User: A flexible stretch of chain lies beside a helix that mixes greasy and charged side chains. How can a small protein grip both, when every polar group it buries must give up water? The site belongs to a hemerythrin-like domain-containing protein from a Rhodospirillaceae bacterium.

Target: MASKIGFVEWQDSFELGYQPLDDSRRFLVESLNDLSRALGDGDYSEGGRLSLRFINAARRHFAREEDILEVIEFPGREDHKAHHGKLITIAKNLEKLCQDHPDPEDVNRGFLELMNMLLDDVIQGDQDFRDYLPRD

Starting 83-residue minibinder: SNPARVYFEAPGVRVTLLLAAFGKGITEELYKEIEELVRLAEEVKKNPDDEELQRRLAELAERVKAKYGVKIEVDFEDEEEQQ

Predicted complex (target, then binder):
């Protein structure tokens, strides 16, 4: 059976209108889709590598975002930080599932959890602070 | 907020979900239904004159839309166009 792991289509409606954050948010979606392709191909060695790449990119993005949220005094900053930590934990679990006798069902479930969290946190949740961001 | 677009592929087939603005993402239950949609769409592509298969695909898509509150698009493409 061909791969059925999902892909996220970047949409203009996702954009916050603040390019430094939107560039890294787009990169995270692209990284997720690259990971999805590798997992769908059953290439779990590559899946593990791309999971780590996603984790590192996500950490850099979250550090930048959290600094900005502090500067602009966004009231929901602590809730966003908590969601960021949860996403990193989910991604680390997926990296681990790609090691040592990967079970495709467990890997797919782990990927689905990561995709859902990225959509909830990075795509939908970031809209909560859009109005606090600097205008260009 | 606008619905997210998530898609699932097989050779010559793409199933796209439009998740509602307040959607919870894709649950394991929904994911299993999407797997069946993709499988059935593959069978429709392989058997384009089989009206029963087409009816079954349409019925499954409608049940999934109704049960999960999502919009579903099924597209048949040449494999060259699926990058």
């Amino acid at each position: 059976m061909a791969s059925k792991i999902g892909f996220v289509e970047w949409q203009d409606s996702f954009e916050l209108g603040y390019q430094p954050l939107d560039d890294s948010r787009r990169f995270l979606v692209e990284s997720l889709n690259d990971l999805s392709r590798a997992l769908g191909d059953g290439d779990y060695s590559e899946g593990g590598r791309l999971s780590l790449r996603f984790i590192n990119a996500a950490r850099r993005h979250f550090a930048r975002e959290e600094d900005i949220l502090e500067v602009i005094e966004f009231p929901g900053r602590e809730d966003h930080k908590a969601h960021h930590g949860k996403l990193i934990t989910i991604a680390k679990n997926l990296e681990k599932l790609c090691q040592d006798h990967p079970d495709p069902e467990d890997v797919n479930r782990g990927f689905l959890e990561l995709m859902n969290m990225l959509l909830d946190d990075v795509i939908q949740g970031d809209q909560d602070f859009r109005d606090y961001l600097p205008r260009d | 907020s606008n619905p997210a677009r998530v898609y699932f592929e097989a050779p010559g087939v793409r199933v796209t979900l439009l998740l509602a603005a307040f959607g919870k993402g894709i649950t394991e239950e929904l994911y299993k239904e999407i797997e069946e949609l993709v499988r059935l769409a593959e069978e429709v592509k392989k058997n384009p004159d089989d009206e029963e298969l087409q009816r079954r695909l349409a019925e499954l898509a409608e049940r999934v839309k109704a049960k999960y509150g999502v919009k579903i698009e099924v597209d048949f493409e040449d494999e060259e166009e699926q990058q």

Model: The binder lays its first strand along target residues F7 to Q11, while a loop and its first helix face the target helix around L112. All structures and outcomes here are computed predictions, with no binding measurements behind them.

User: Take V6S, A21R and R39K. The binder's strand residue V6 rests on target M115, while A21 and R39 have no lasting contacts. Does this variant improve binding?

Model: No, the prediction is a large regression, with no reliable placement of the binder. Putting a hydroxyl against greasy methionine may be costly, but three mutations share the blame.

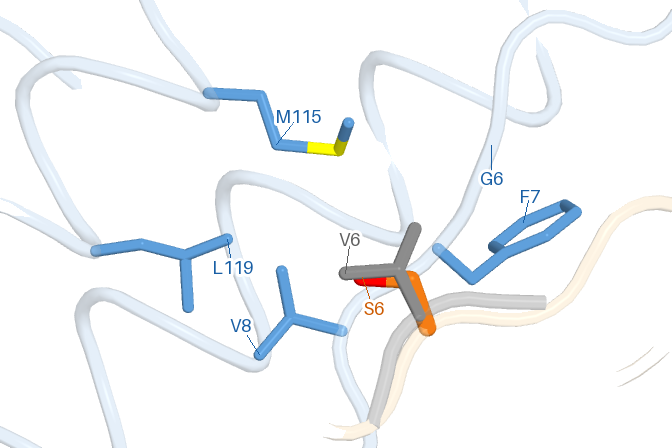
Binder V6S near target G6, F7, V8, M115 and L119, with the old side chain gray, the new one orange and target residues blue. Each close-up shows one of several predicted models, with close polar atoms joined by dashes; a bond that most other predictions lack is treated as absent in the text.

User: Would you expect A10L, K32I and R39M to help? Binder A10 grazes target A2, K32 grazes target E105, and R39 has no steady partner.

Model: No, they should greatly hinder engagement. L10 packs against target A2, while I32 and M39 hold no contact. Replacing two helix charges with greasy groups might be unfavorable, though the contacts hardly explain such a drop.

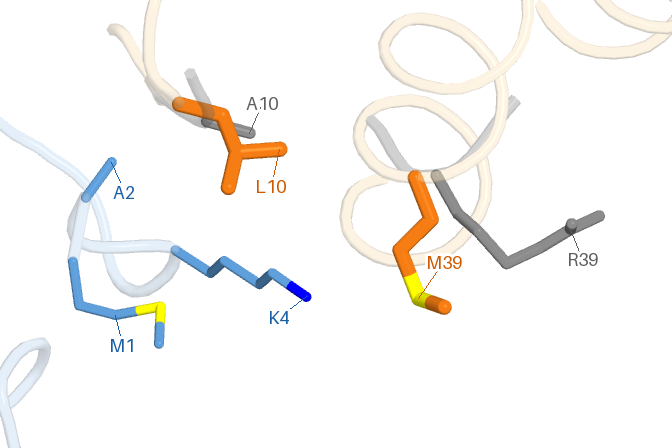
Binder A10L and R39M with target M1, A2 and K4.

User: How does a variant with N2Q, P11E and G25V compare in affinity? All sit in binder loops: N2 against target S13, P11 without a partner, and G25 brushing target N116.

Model: It is predicted to fall short of the starting design. Q2 still meets target S13, V25 packs on target N116, and E11 finds nothing. Losing proline's rigidity or glycine's flexibility could strain the loops.

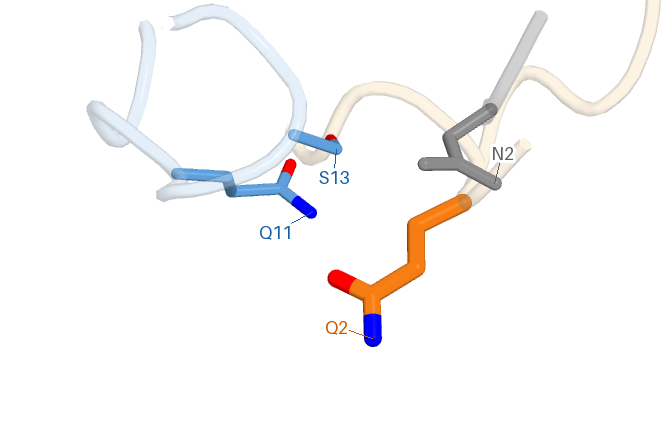
Binder N2Q beside target Q11 and S13.

User: Should E35Q go into affinity maturation? This binder helix glutamate has no consistent target contact.

Model: It is optional, as predicted binding barely moves, so we leave it out. Q35 hydrogen-bonds to the backbone of target K4, while binder Y7 stops packing on target E9. The two changes may cancel.

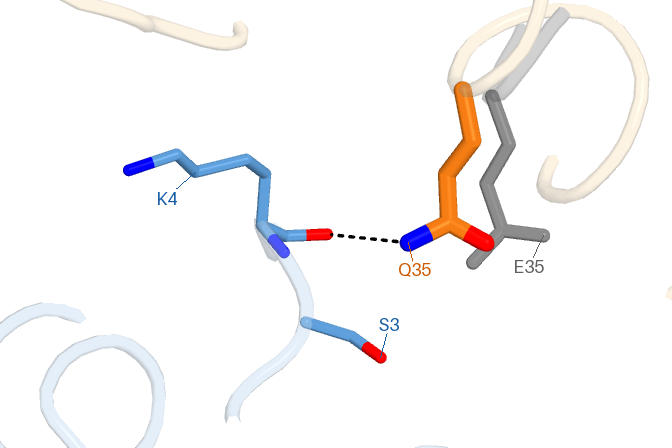
Binder E35Q near target S3 and K4.

User: Is P3S with Y31N a gain or a loss? The backbone of binder P3 hydrogen-bonds to target Q11, and helix residue Y31 lies against target L112.

Model: A predicted gain, and this becomes the current lead. Binder S3 only skims target Q11, S13, F14 and I123, N31 still meets target L112, and binder V6 adds packing on target G6. The strand may settle better, but neither mutation can be credited alone.

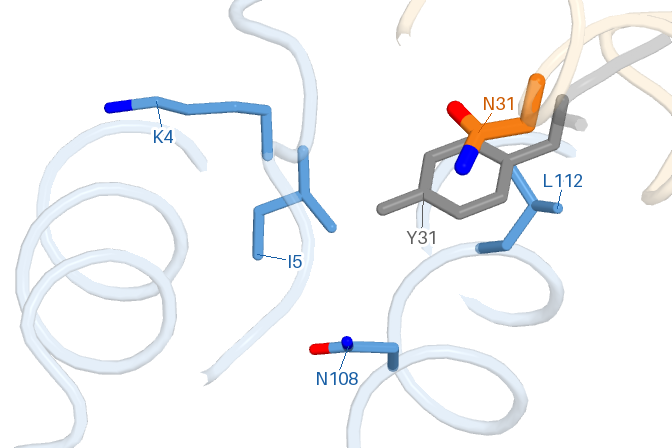
Binder Y31N among target K4, I5, N108 and L112.

User: Do S3Y and L19Y improve on that? Binder S3 has those light contacts, and L19, on the second strand, just reaches target L119.

Model: No, modelled binding is neither better nor worse, so the lead stays. Y3 skims the same residues, Y19 brushes target N116 and L119, and binder A21 gains target I123. Neither ring seems to find a pocket.

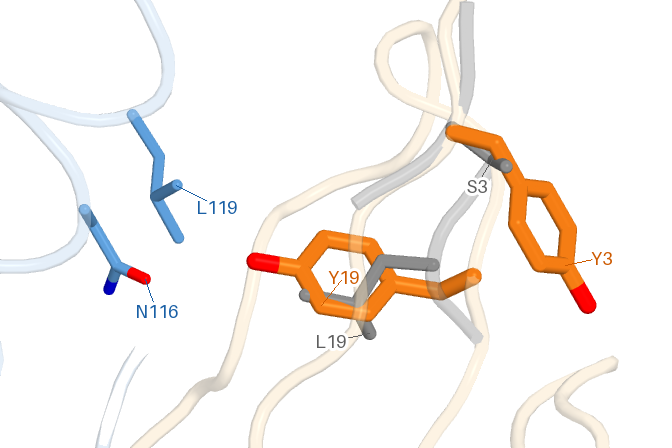
Binder S3Y and L19Y, with target N116 and L119.

User: Would E28W help? The binder's helix residue E28 packs against target R109 and forms a salt bridge with it.

Model: Yes, it is expected to help, and it joins the current lead. W28 spreads across target E105, N108 and R109. An exposed salt bridge competes with water and often earns little, whereas a broad indole can cover several side chains and may attract arginine's positive charge.

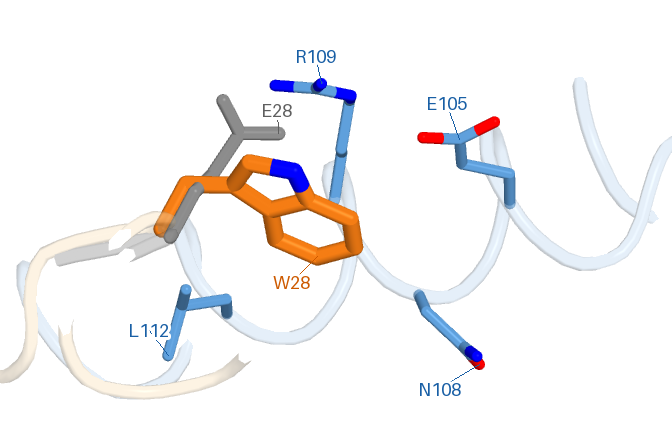
Binder E28W against target E105, N108, R109 and L112.

User: How does Y7R compare? Binder Y7 pairs backbones with target F7 and packs on target F7 and E9.

Model: Its predicted affinity closely matches the current lead, which stays. R7 keeps the pairing and the F7 packing. It forms a salt bridge with target E9 but sits near target R37, so repulsion may offset the attraction.

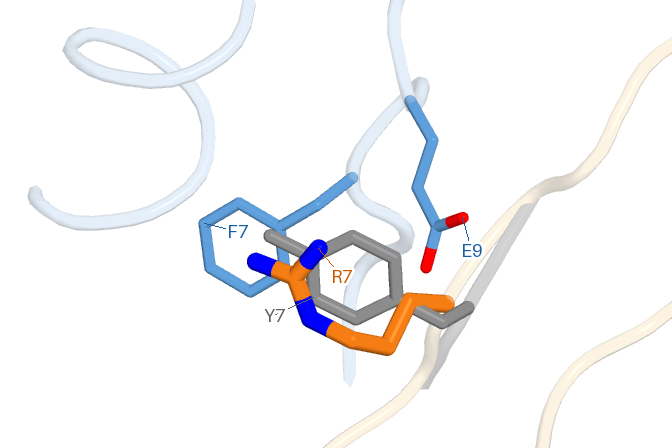
Binder Y7R beside target F7 and E9.

User: Should the reversions S3P and W28E go into maturation? In the current lead, binder S3 makes a backbone hydrogen bond to target Q11, and W28 covers target E105, N108 and R109.

Model: No, they are predicted to undermine binding. P3 keeps that bond and binder N2 regains target S13, but E28 reaches only target R109, restoring the salt bridge. Given the earlier single mutation, losing tryptophan is the likely cost.

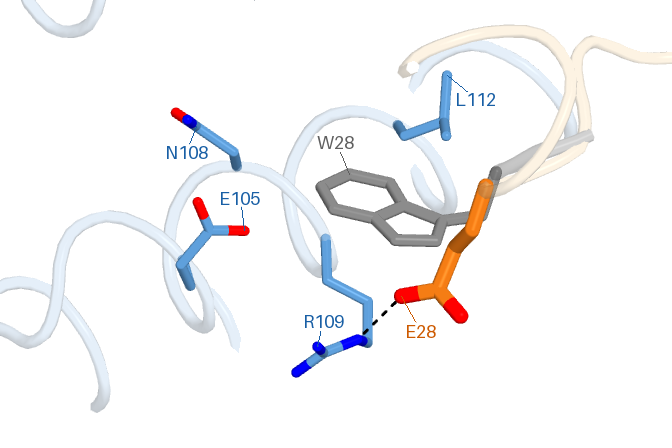
Binder W28E facing target E105, N108, R109 and L112.

User: Are R5Y, L19W and W28Q a gain or a loss? Binder R5 pairs backbones and forms a salt bridge with target E9, packs on it and Q11, and bonds to Q11 through its backbone. L19 grazes target L119, and W28 has its three partners.

Model: A large predicted loss. Y5 keeps the pairing and Q11 packing but loses the salt bridge, which binder R14 takes up. Binder R5's and S3's bonds to Q11 are gone, W19 finds no partner, and Q28 meets only target R109. Weakening strand and helix together probably adds up.

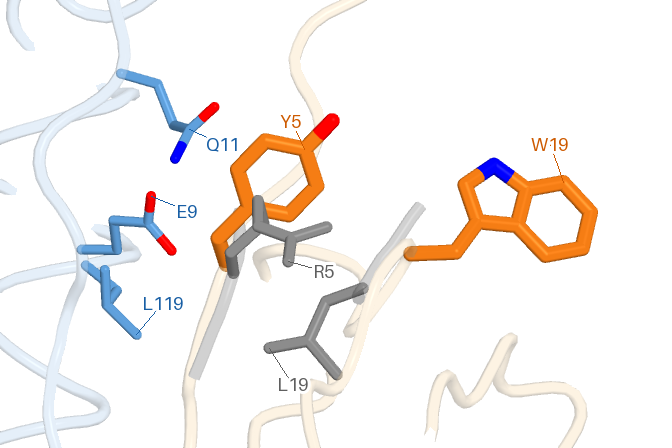
Binder R5Y and L19W with target E9, Q11 and L119.

User: Do G25E and I26A improve binding? In the binder's loop, G25 brushes target N116, while I26 packs on target L112 and M115 and hydrogen-bonds to N116 through its backbone.

Model: No, the model gives a severe regression. Neither new residue keeps a steady contact. Alanine is probably too short for that greasy patch, and replacing glycine may also reshape the loop.

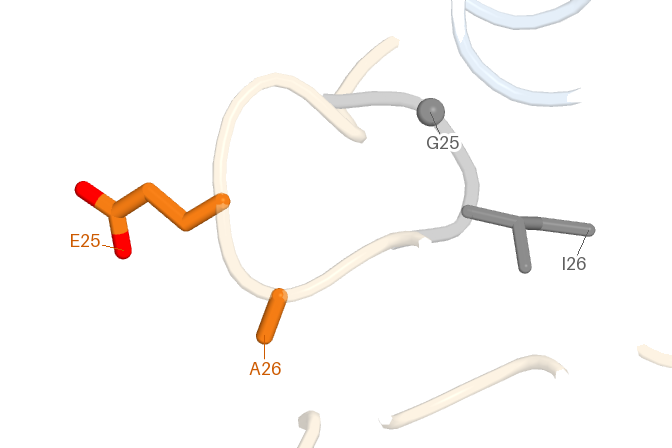
Binder G25E and I26A, with the old binder laid onto the new pose and no target residue near enough to draw.

User: Would S1D help? The binder's first residue makes a backbone hydrogen bond to target S13.

Model: No, predicted engagement is essentially unaffected, and the lead stands. D1 only grazes target S13. Chain ends are often mobile, so that bond may be worth little.

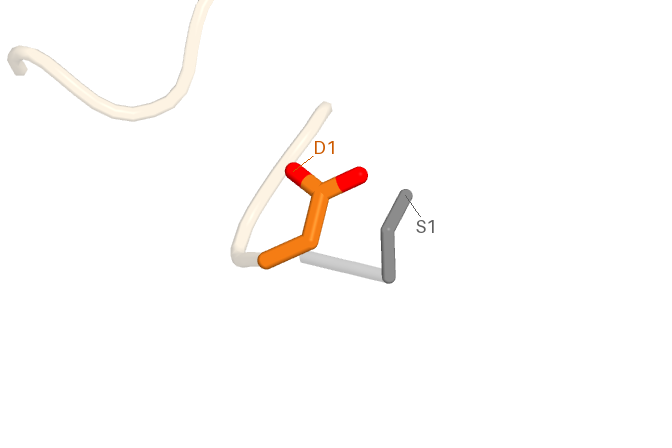
Binder S1D, with no target residue close enough to draw.

User: How do V6Q, Y7E and E42R compare? Binder V6 packs on target G6 and M115, Y7 lies along target F7 and E9, and helix residue E42 brushes target M1 and A2.

Model: Predicted affinity falls far short of the current lead, and no dependable complex emerges. Q6 would bring a polar amide to methionine, and E7 could repel target E9, though these effects cannot be separated.

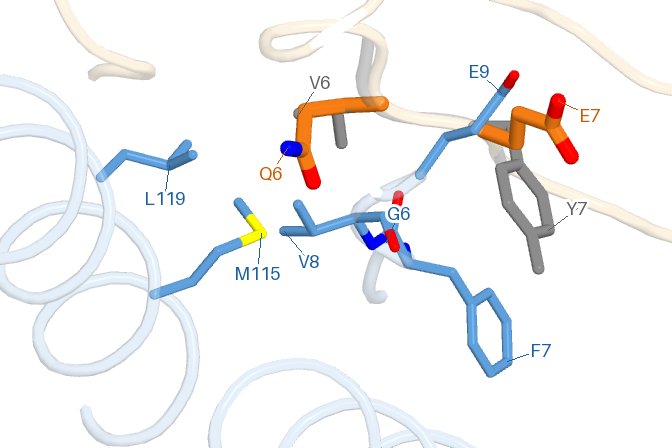
Binder V6Q and Y7E laid onto the earlier design's pose, near target F7, E9 and M115.

User: Should I26S go into maturation? It changes only the binder isoleucine that lies on target L112 and M115 and bonds to N116.

Model: No, it is predicted to undermine binding badly. S26 keeps the backbone bond but loses both packing partners. Binder F22 gains target Q124, while binder S3 loses its bond to target Q11 and V6 leaves target G6. Isoleucine's nonpolar bulk seems to anchor the loop and perhaps steady the strand.

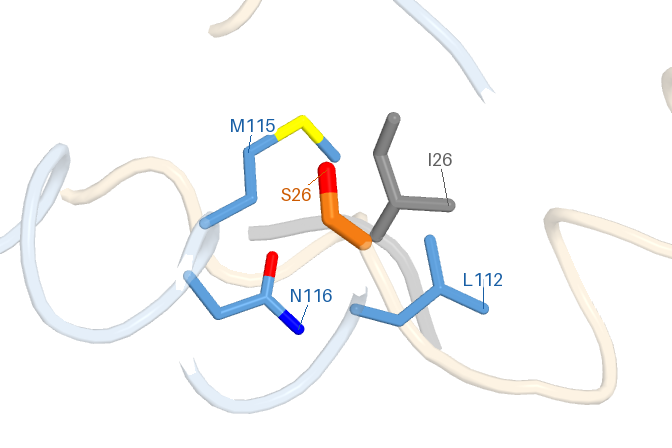
Binder I26S beside target L112, M115 and N116.

User: Are V6I, E35Q and V38Q a gain or a loss? Binder V6 sits on target G6 and M115. On the helix, E35 now packs on target K4, and V38 grazes target S3.

Model: A heavy loss, by prediction. I6 adds target V8 and both glutamines keep the old contacts, but binder S3 loses its bond to target Q11. E35Q alone was neutral earlier, so suspicion falls on crowding at position 6 or on V38Q. The contacts don't settle it.

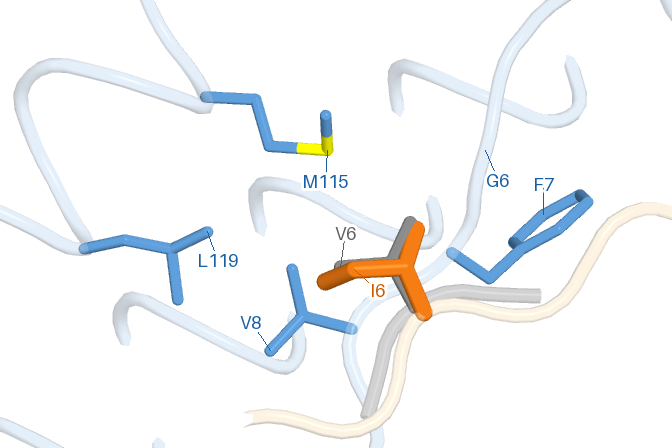
Binder V6I among target G6, F7, V8, M115 and L119.

User: Starting from those same residues and contacts, do V6E, E35I and V38I improve binding?

Model: No, a large regression is predicted, and the binder cannot be placed with confidence. Burying a charge beside target M115 would be expensive, although the helix mutations may contribute.

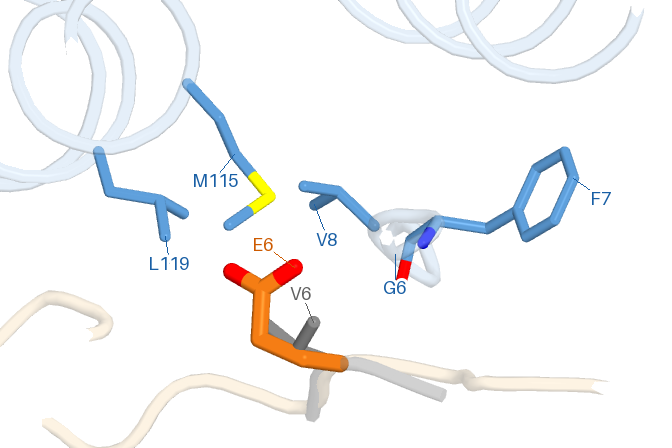
Binder V6E laid onto the earlier design's pose, near target G6, V8, M115 and L119.

User: Would E9P, L19I and N31Y help? Binder E9 now pairs backbones with target S3, L19 grazes target L119, and N31 rests on target L112.

Model: Yes, they should help, and all enter the current lead. P9 packs on target K4 and F7, while I19 has no steady contact. Y31 packs on target I5 and L112 and hydrogen-bonds to target S3 and the K4 backbone. Binder N2 gains target I123, and A4 trades target F14 for L119 and I123, though the binder's S3–Q11 bond and E35–K4 packing disappear.

Tyrosine may tie the target's loop to its helix. Yet removing it was part of an earlier gain, so its value may depend on context, and the credit stays shared.

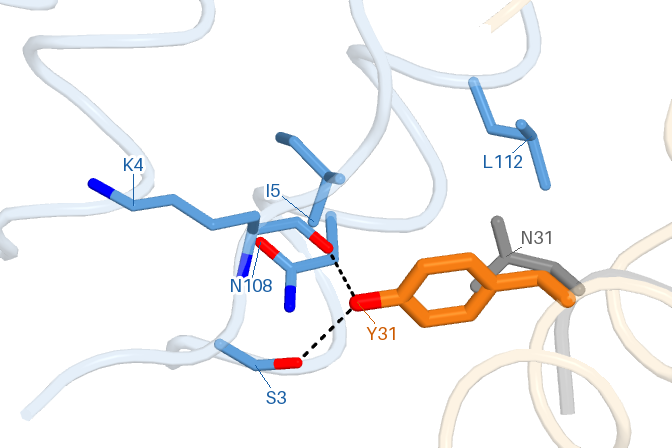
Binder N31Y among target S3, K4, I5, N108 and L112.

User: Which design is best overall, and what does this target want?

Model: That last variant, carrying P3S, E9P, L19I and E28W, is predicted to bind far better than the start, with a confidently modelled interface.

Final design: SNSARVYFPAPGVRVTLLIAAFGKGITWELYKEIEELVRLAEEVKKNPDDEELQRRLAELAERVKAKYGVKIEVDFEDEEEQQ

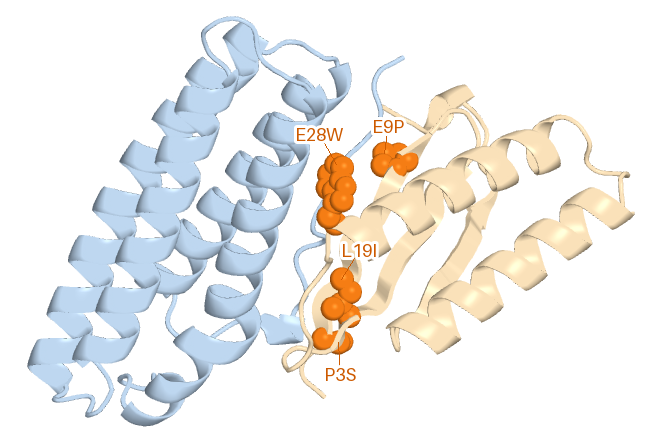
The whole final complex, with the target pale blue, the binder pale orange and side chains that differ from the start as orange spheres.

The predictions favor a binder strand whose residues 5 and 7 pair backbones with target E9 and F7. Arginine at 5 complements E9, and either tyrosine or arginine serves at 7. Valine at 6 suits target M115: every replacement fared much worse, though always alongside other mutations.

The clearest evidence supports a bulky nonpolar isoleucine at binder position 26, against target L112 and M115, and a broad aromatic tryptophan at 28, over target E105, N108 and R109. Binder P9 and Y31 appear to work as part of a combination that grips the target's N-terminal loop.

The predictions argue against polar or larger side chains at binder position 6, small ones at 26, and giving up the ring at 28 for a salt bridge. An extra contact alone is no reason to keep a mutation.